Side-chain swaps in a minibinder against SigI

The target is the RNA polymerase sigma factor SigI from Eubacteriales.

Target sequence: MIPGEEINLGNLNSLIERHMPFLIRTVSNFTGRYISVENDEEFSIGLLAFAEAVKRYEPDRGNFLSFAKLVMESRLKNYVEKKNAHMKEESLEALQETGIDFSQREDEENEETEKLHEEIIKYREELLLFDLTLEKLADTSPKHRDTRRTAVQTAETASRDPETVEETYRKRKLPVRKVARLGKVTEKVVKNSKTFILAVMIIFVREFTGLRYWIKGTR

Starting binder: SDEILDEFERAFEDLLDGRITLDEYFERLRRAVARADPEQLRELAPLSFIMFVRYLAQFDPDPEELDRAIERAIEIVRLKHERRRELRR

Predicted complex (target, then binder):
Amino acid sequence: MIPGEEINLGNLNSLIERHMPFLIRTVSNFTGRYISVENDEEFSIGLLAFAEAVKRYEPDRGNFLSFAKLVMESRLKNYVEKKNAHMKEESLEALQETGIDFSQREDEENEETEKLHEEIIKYREELLLFDLTLEKLADTSPKHRDTRRTAVQTAETASRDPETVEETYRKRKLPVRKVARLGKVTEKVVKNSKTFILAVMIIFVREFTGLRYWIKGTR
Amino acid sequence: SDEILDEFERAFEDLLDGRITLDEYFERLRRAVARADPEQLRELAPLSFIMFVRYLAQFDPDPEELDRAIERAIEIVRLKHERRRELRR
């Protein structure tokens, strides 16, 4: 089976058989130990991740085995982190009995993570109003740093103009002439980065403070 | 100058190609941030956001993996701001 084709049980099994040495090597390298294919929890996790990678792979995104390795290692790390988090929680409880309080820092990290996670979910939903996905955003993002900087600055400036924001949301598309005027750039500059400017403008309009902090580097 | 940004992009391509782990990727990012000058830090902010978007688009991580990736990304954002403060002294 060629990765990217429709998956069925026969196609998946054939691909697994062909790549069994890769599967074993990847899990073995991750765990640092011998891998029993038949009765190994980490191997089972790696195998399911490989199957997931086959389903999700797009041929124009790079080498399949490299993508699969990344997915496998990610899933294996999740498993290890669950085990370590349980052990860490038990240790924190013991330290709290001694009067040392470590829970404050973890609570703050969890709150930031949960906030940003919620922003990403809402951001994906907001992008859909304009028929945009994270994949489209990734594909159309400016490659040159000067273009990227100008696009972010233009998006922020446009986001502060109520008439431009209203028109953008009403028409479900970026008003190129207005945005170019506000950003003091040509219409060609705006057109060439239209999707990225719109996507970033949404971050400022919705006041997704975590995402805004990320993309600007300032509050 | 451009070397730090190129290093950051290479680290991400190495991650996508499976040549390094996520932890190795973030360690390389941490080292790059520590060496960055103020202009490089300004450019890293939108670049790192775009790369995270690429990561999400490519892997569509489950909720637990997404939370872990977000935690690591937040650490990098904090390190960038701490570095920027140091350079303003």

All structures and binding effects here are computed estimates, with no experimental test behind them.

1. Problem: Is binding impaired by the binder swaps p.Leu5Gln/p.Leu66Pro/p.Arg84Ile? Solution: Yes, predicted binding is severely impaired. The binder shifts, and position 5 trades packing against target Arg145 for a hydrogen bond to Arg148. Pro66 loses target His117 and may distort its own helix, while Ile84 drops a hydrogen bond to target Gly217. The starting design remains the template, our best so far.

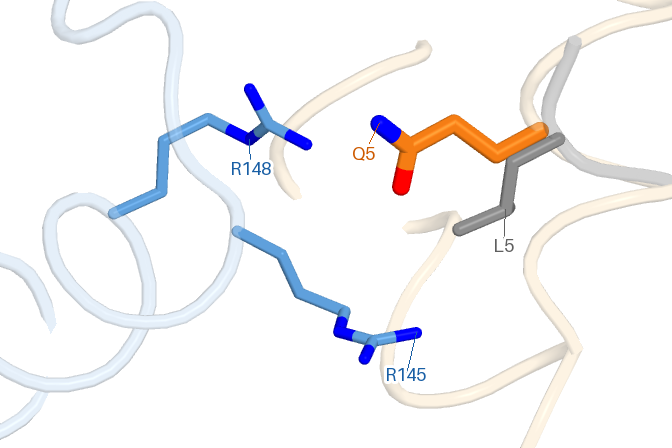
The p.Leu5Gln swap, old side chain gray and new orange, with target Arg145 and Arg148 in blue. Only one of the repeated predictions is pictured each time, with dashes for its possible hydrogen bonds; only those that persist from model to model count as bonds in the text.

2. Problem: Does p.Phe59Asn make this binder stickier? Solution: No, it is predicted to be less sticky. In helix 3, Phe59 nestles against target Phe67, Leu70 and Val71. Asparagine makes no lasting contact, probably being too small and polar for that greasy patch.

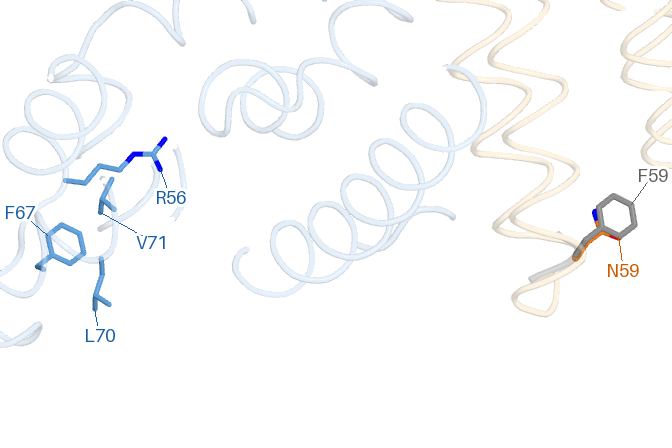
The p.Phe59Asn swap with target Arg56, Phe67, Leu70 and Val71.

3. Problem: What's the call on p.Arg54Val/p.Phe59Met/p.His81Ala: keep, cut or indifferent? Solution: Cut; modelled binding worsens sharply. The original residues touch target Ala138, the Phe67 patch and Tyr213, respectively. The variant cannot be placed reliably, so its contacts offer no explanation.

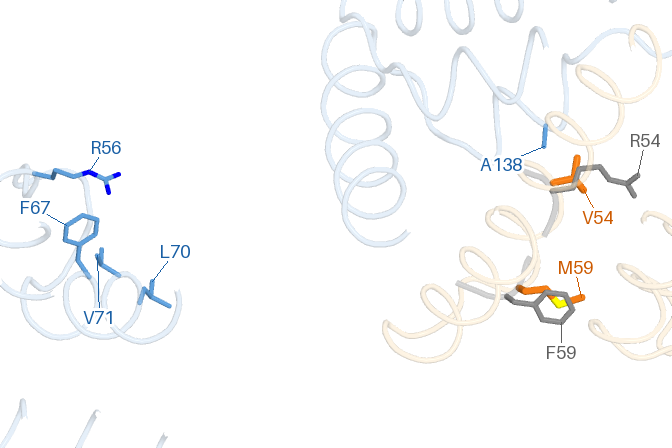
The p.Arg54Val/p.Phe59Met swaps with target Phe67, Leu70, Val71 and Ala138.

4. Problem: In what direction, if any, would p.Pro46Glu/p.Ser48Gly/p.Phe59Gln move binding? Solution: Downward, by prediction. The binder shifts, Gly48 lacks serine's hydrogen bond to target Trp214, and Gln59 leaves the hydrophobic patch. Either loss could contribute.

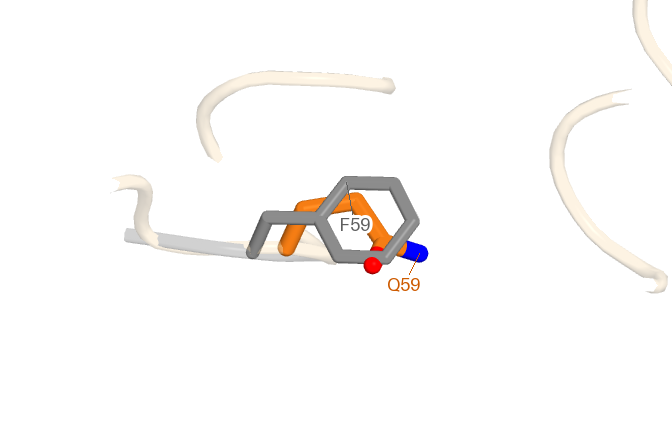
The p.Phe59Gln swap, with the old binder overlaid on the new pose.

5. Problem: Does p.Asp62Ser represent an improvement in binding? Solution: Yes, a predicted improvement, and it becomes the template. This loop position gives up its salt bridge to target Arg75, and binder Arg72 loses another to target Glu81. These losses do not explain the gain.

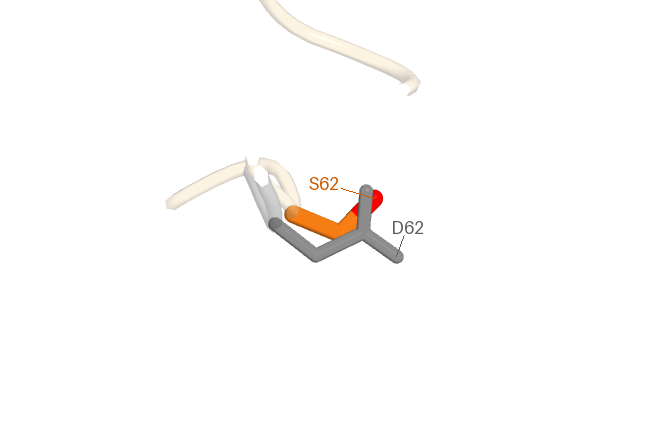
The p.Asp62Ser swap, with the old binder overlaid on the new pose.

6. Problem: Should p.Leu5Ala/p.Phe52Tyr/p.Arg84Leu be considered a gain-of-binding variant? Solution: No, it loses heavily in computed binding. Tyr52 keeps target Trp214 but loses Ile120, perhaps because its hydroxyl suits that nonpolar spot poorly. Hydrogen bonds from binder positions 48 and 84 also vanish, so the cause is uncertain.

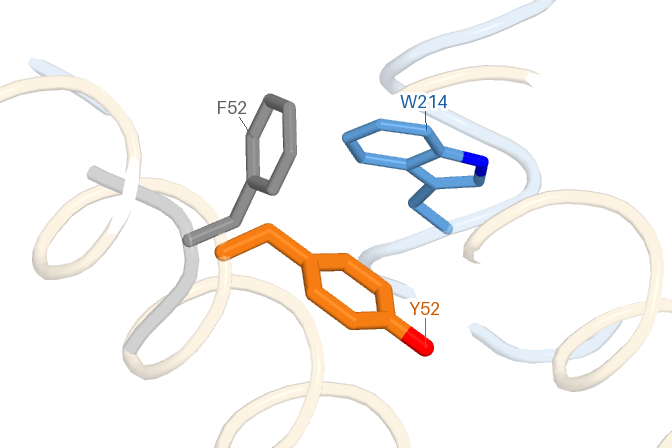
The p.Phe52Tyr swap with target Trp214, overlaid in the new pose.

7. Problem: Is binding impaired by p.Phe49Ile/p.Asp60Tyr/p.Val77Leu? Solution: Yes, greatly, in the prediction, and no dependable arrangement emerges. In the template, Phe49 sits among target Tyr123, Ile203, Trp214 and Ile215, while Val77 meets target Tyr213 and Trp214. Reshaping either side chain could spoil that fit.

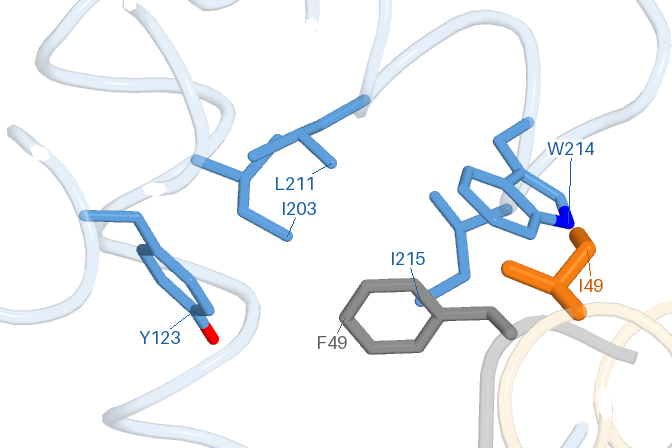
The p.Phe49Ile swap on the earlier pose, with target Tyr123, Ile203, Trp214 and Ile215.

8. Problem: Does p.Glu43Asp/p.Gln58Glu/p.Arg84Glu make the binder stickier? Solution: Yes, stickier as modelled, and all three swaps join the template. The shorter Asp43 keeps the salt bridge to target Arg149 and adds one to Arg145, a plausible benefit though not an isolated one. Neither new glutamate makes a lasting contact, and the hydrogen bond from position 84 is gone.

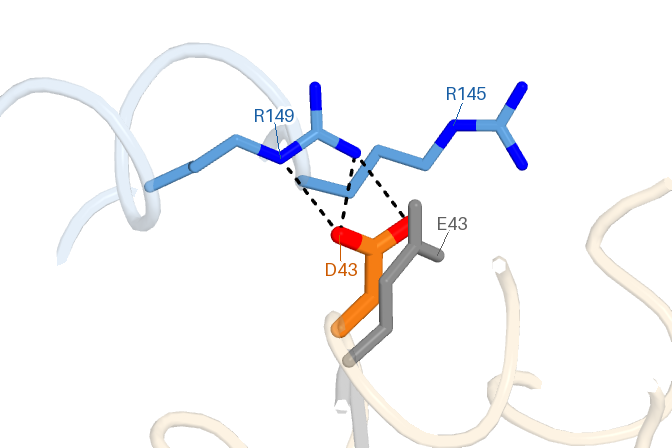
The p.Glu43Asp swap with target Arg145 and Arg149.

9. Problem: Keep, cut or indifferent on p.Pro46Ile/p.Asp67Arg/p.His81Trp? Solution: Keep; predicted binding improves, making this the template. The binder repositions, and Ile46 adds target Val152 to proline's contact with Arg148. Position 67 leaves target Thr113 and His117 for a salt bridge with target Glu81. The binder's larger Trp81 still meets target Tyr213 and Gly217, adding packing against Lys216 and a hydrogen bond to the Trp214 backbone. Any of these could help.

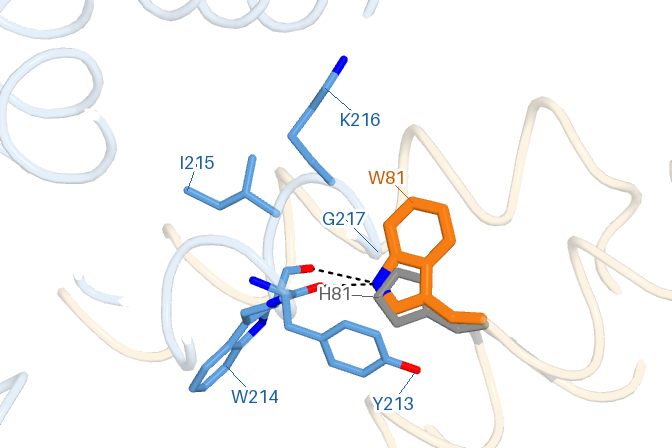
The p.His81Trp swap with target Tyr213 through Gly217.

10. Problem: Which way, if any, would p.Ala57Tyr move binding? Solution: Neither; computed binding stays about level, and the template stands. Tyr57 gains a hydrogen bond to target Glu135 but loses alanine's packing against Leu134, possibly an even trade.

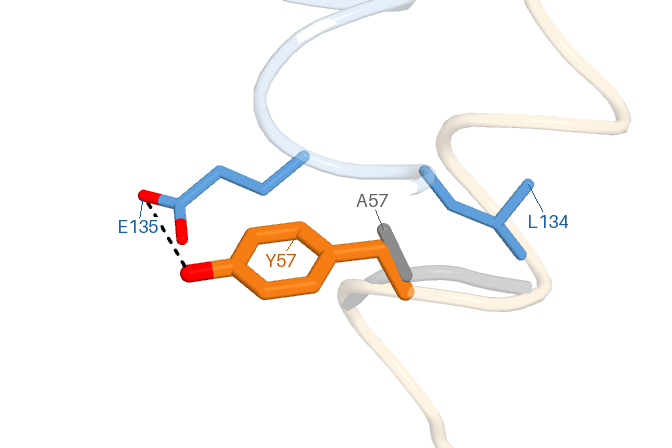
The p.Ala57Tyr swap with target Leu134 and Glu135.

11. Problem: Is p.Phe49Ala an improvement in binding? Solution: No, a large predicted regression. Alanine retains target Trp214 but loses Tyr123, Ile203 and Ile215, and the binder shifts. This lone swap suggests that the ring anchors helix 3 by filling a hydrophobic pocket that a methyl group cannot.

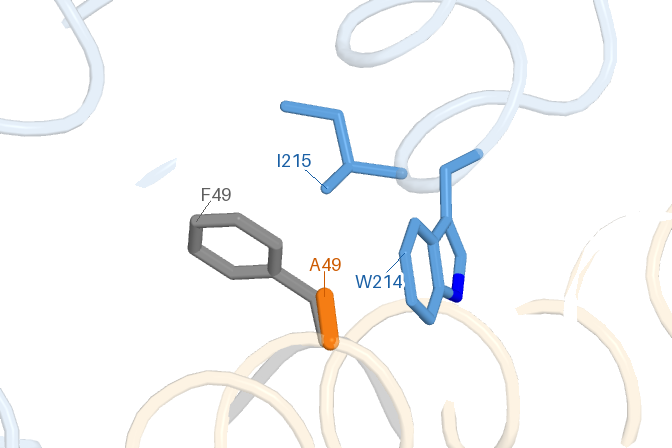
The p.Phe49Ala swap with target Trp214 and Ile215, overlaid in the new pose.

12. Problem: Does p.Ile50Thr/p.Ile70Arg/p.Glu71Arg count as a gain-of-binding variant? Solution: No, modelled binding falls steeply, with no trustworthy placement. The template's Ile50 rests against target Ser141, Arg148 and Phe196, and its Ile70 against target Thr113, Leu116, His117 and Ile120. Polar or charged replacements probably suit this packing poorly, though the charge reversal at 71 may also matter.

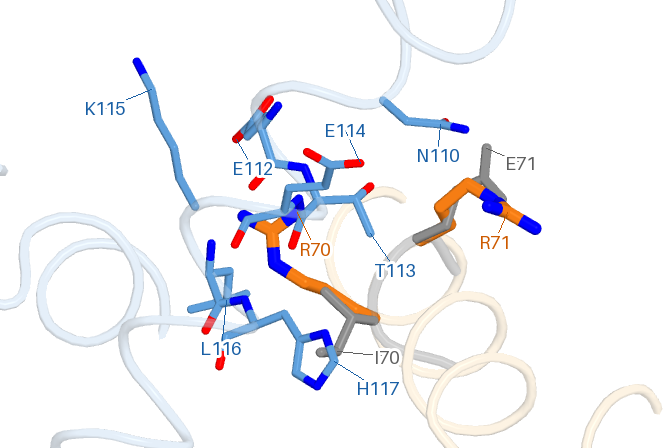
The p.Ile70Arg/p.Glu71Arg swaps on the earlier pose, with target Thr113, Leu116 and His117.

13. Problem: Is binding impaired by p.Asp2Gln/p.Ala45Tyr/p.Phe52Ile? Solution: Yes, the expected impairment is large. Tyr45 reaches target Lys216 and Gly217, but the binder moves and its Trp81 loses its hydrogen bonds to the target backbone, perhaps through crowding. Gln2 also forfeits a salt bridge to target Arg145, and Ile52 loses target Ile120.

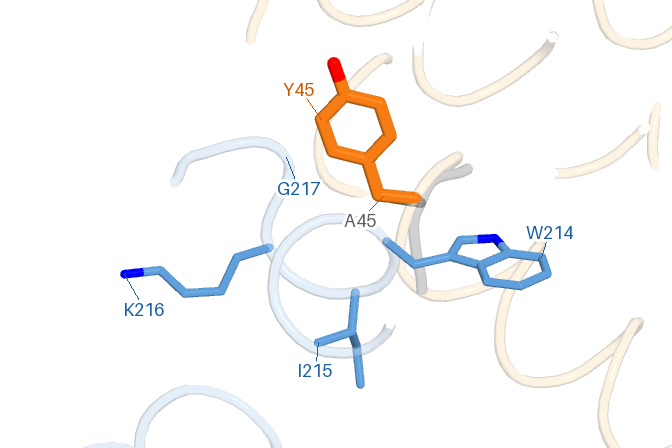
The p.Ala45Tyr swap with target Trp214 through Gly217.

14. Problem: Does p.Glu39Leu make the binder stickier? Solution: No, it is predicted to be about equally sticky, so the template stays. Leucine still leans on target Arg149 but cannot form glutamate's salt bridges to Arg145 and Arg149. A new bridge from binder Arg54 to target Asp139 may compensate.

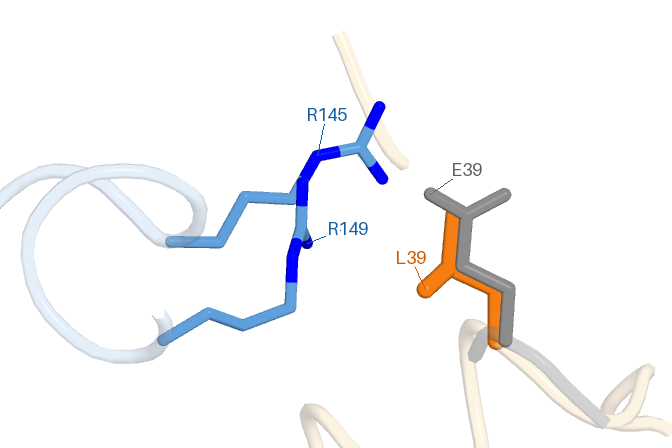
The p.Glu39Leu swap with target Arg145 and Arg149.

15. Problem: What's the call on p.Leu5Tyr/p.Phe49Leu/p.Pro63Phe: keep, cut or indifferent? Solution: Cut; computed binding is far worse, and the binder's position is uncertain. Removing the Phe49 ring is again a suspect, but this variant also adds bulk at position 5, beside target Arg145, and at 63, previously a glancing contact.

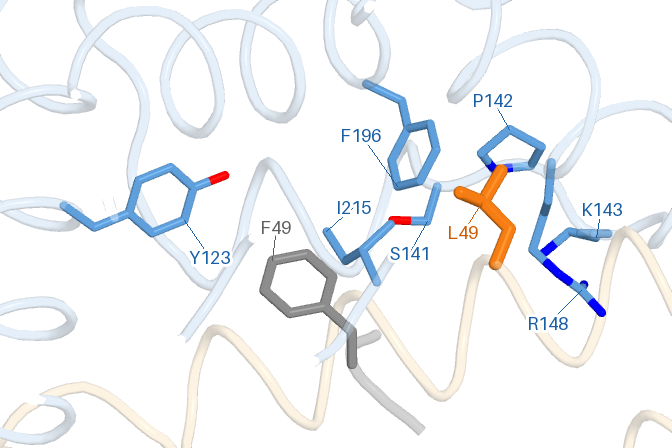
The p.Phe49Leu swap on the earlier pose, with target Tyr123, Phe196 and Ile215.

16. Problem: In what direction, if any, would p.Glu39Ser/p.Leu47Ile/p.Ala57Leu move binding? Solution: Downward, as modelled. Ser39 lets go of the target's arginines, while Ile47 and Leu57 keep their predecessors' neighbors. Binder Phe49, Ile50 and Phe52 lose target Tyr123, Arg148 and Ile120, respectively, suggesting that helix 3 sits less snugly.

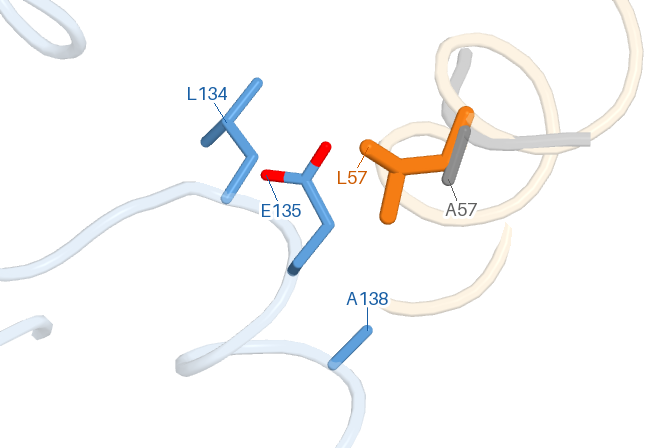
The p.Ala57Leu swap with target Leu134, Glu135 and Ala138, overlaid in the new pose.

17. Problem: Does p.Leu47Phe represent an improvement in binding? Solution: No, a predicted regression. The ring presses against target Arg148, which leucine only grazes, but binder Trp81 loses its hydrogen bond to the target's Trp214 backbone. That distant loss may outweigh the new contacts.

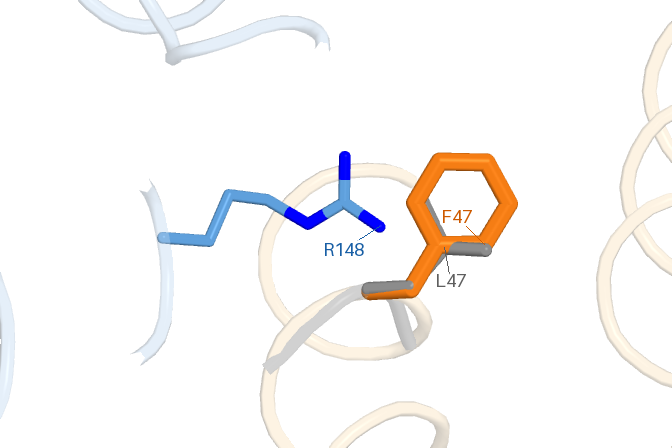
The p.Leu47Phe swap with target Arg148.

18. Problem: Should p.Asp43Ile/p.Phe52Trp/p.Ala57Phe be considered a gain-of-binding variant? Solution: No, predicted binding drops sharply, leaving no reliable complex. Ile43 cannot replace aspartate's salt bridges, and Trp52 may crowd target Ile120 and Trp214. Phe57 is a weaker suspect, since tyrosine is tolerated there.

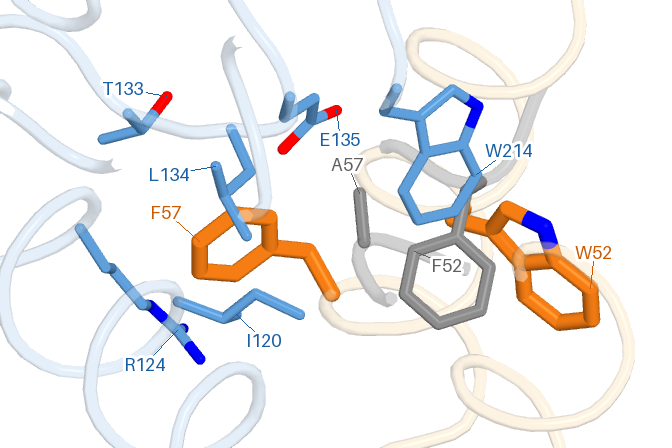
The p.Phe52Trp/p.Ala57Phe swaps with target Ile120, Leu134, Glu135 and Trp214.

The best design is variant 9, which carries p.Glu43Asp/p.Pro46Ile/p.Gln58Glu/p.Asp62Ser/p.Asp67Arg/p.His81Trp/p.Arg84Glu. Its interface is modelled with confidence, and its predicted binding is far better than the starting binder's.

Final binder: SDEILDEFERAFEDLLDGRITLDEYFERLRRAVARADPEQLRDLAILSFIMFVRYLAEFDPSPEELRRAIERAIEIVRLKWERERELRR

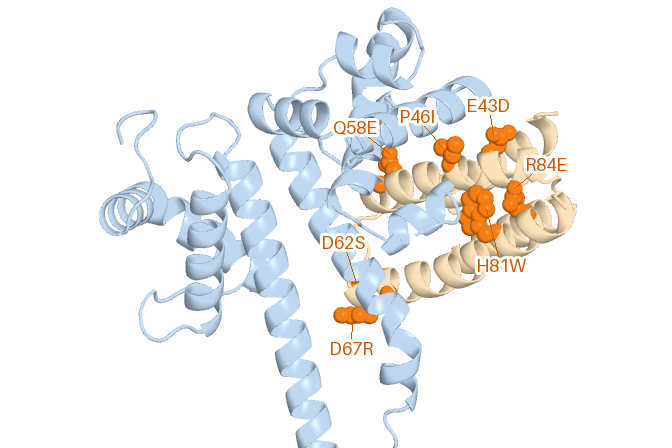
The final complex, target pale blue and binder pale orange, with changed side chains as orange spheres.

What does SigI want from a binder? The predictions favor a hydrophobic face on helices 3 and 4. Phe49 has the clearest support, filling the pocket lined by target Tyr123, Ile203, Trp214 and Ile215. Binder Ile50, Phe52, Ile70 and Val77 extend that face, though they are only tested alongside other swaps.

Around this core, the predictions favor serine at binder position 62. As parts of grouped swaps, they also favor a short acid at 43 facing target Arg145 and Arg149, isoleucine at 46, arginine at 67 facing target Glu81, and tryptophan at 81 along the target's Tyr213 to Gly217 stretch. Binder position 39 tolerates leucine and 57 tolerates tyrosine, without gain.

The models argue against shrinking Phe49, putting phenylalanine at 47 and, less directly, adding polarity to the hydrophobic face or reshaping Phe52. A polar residue at 59 also fares poorly in the starting design, although Phe59 makes no lasting contact in the final complex.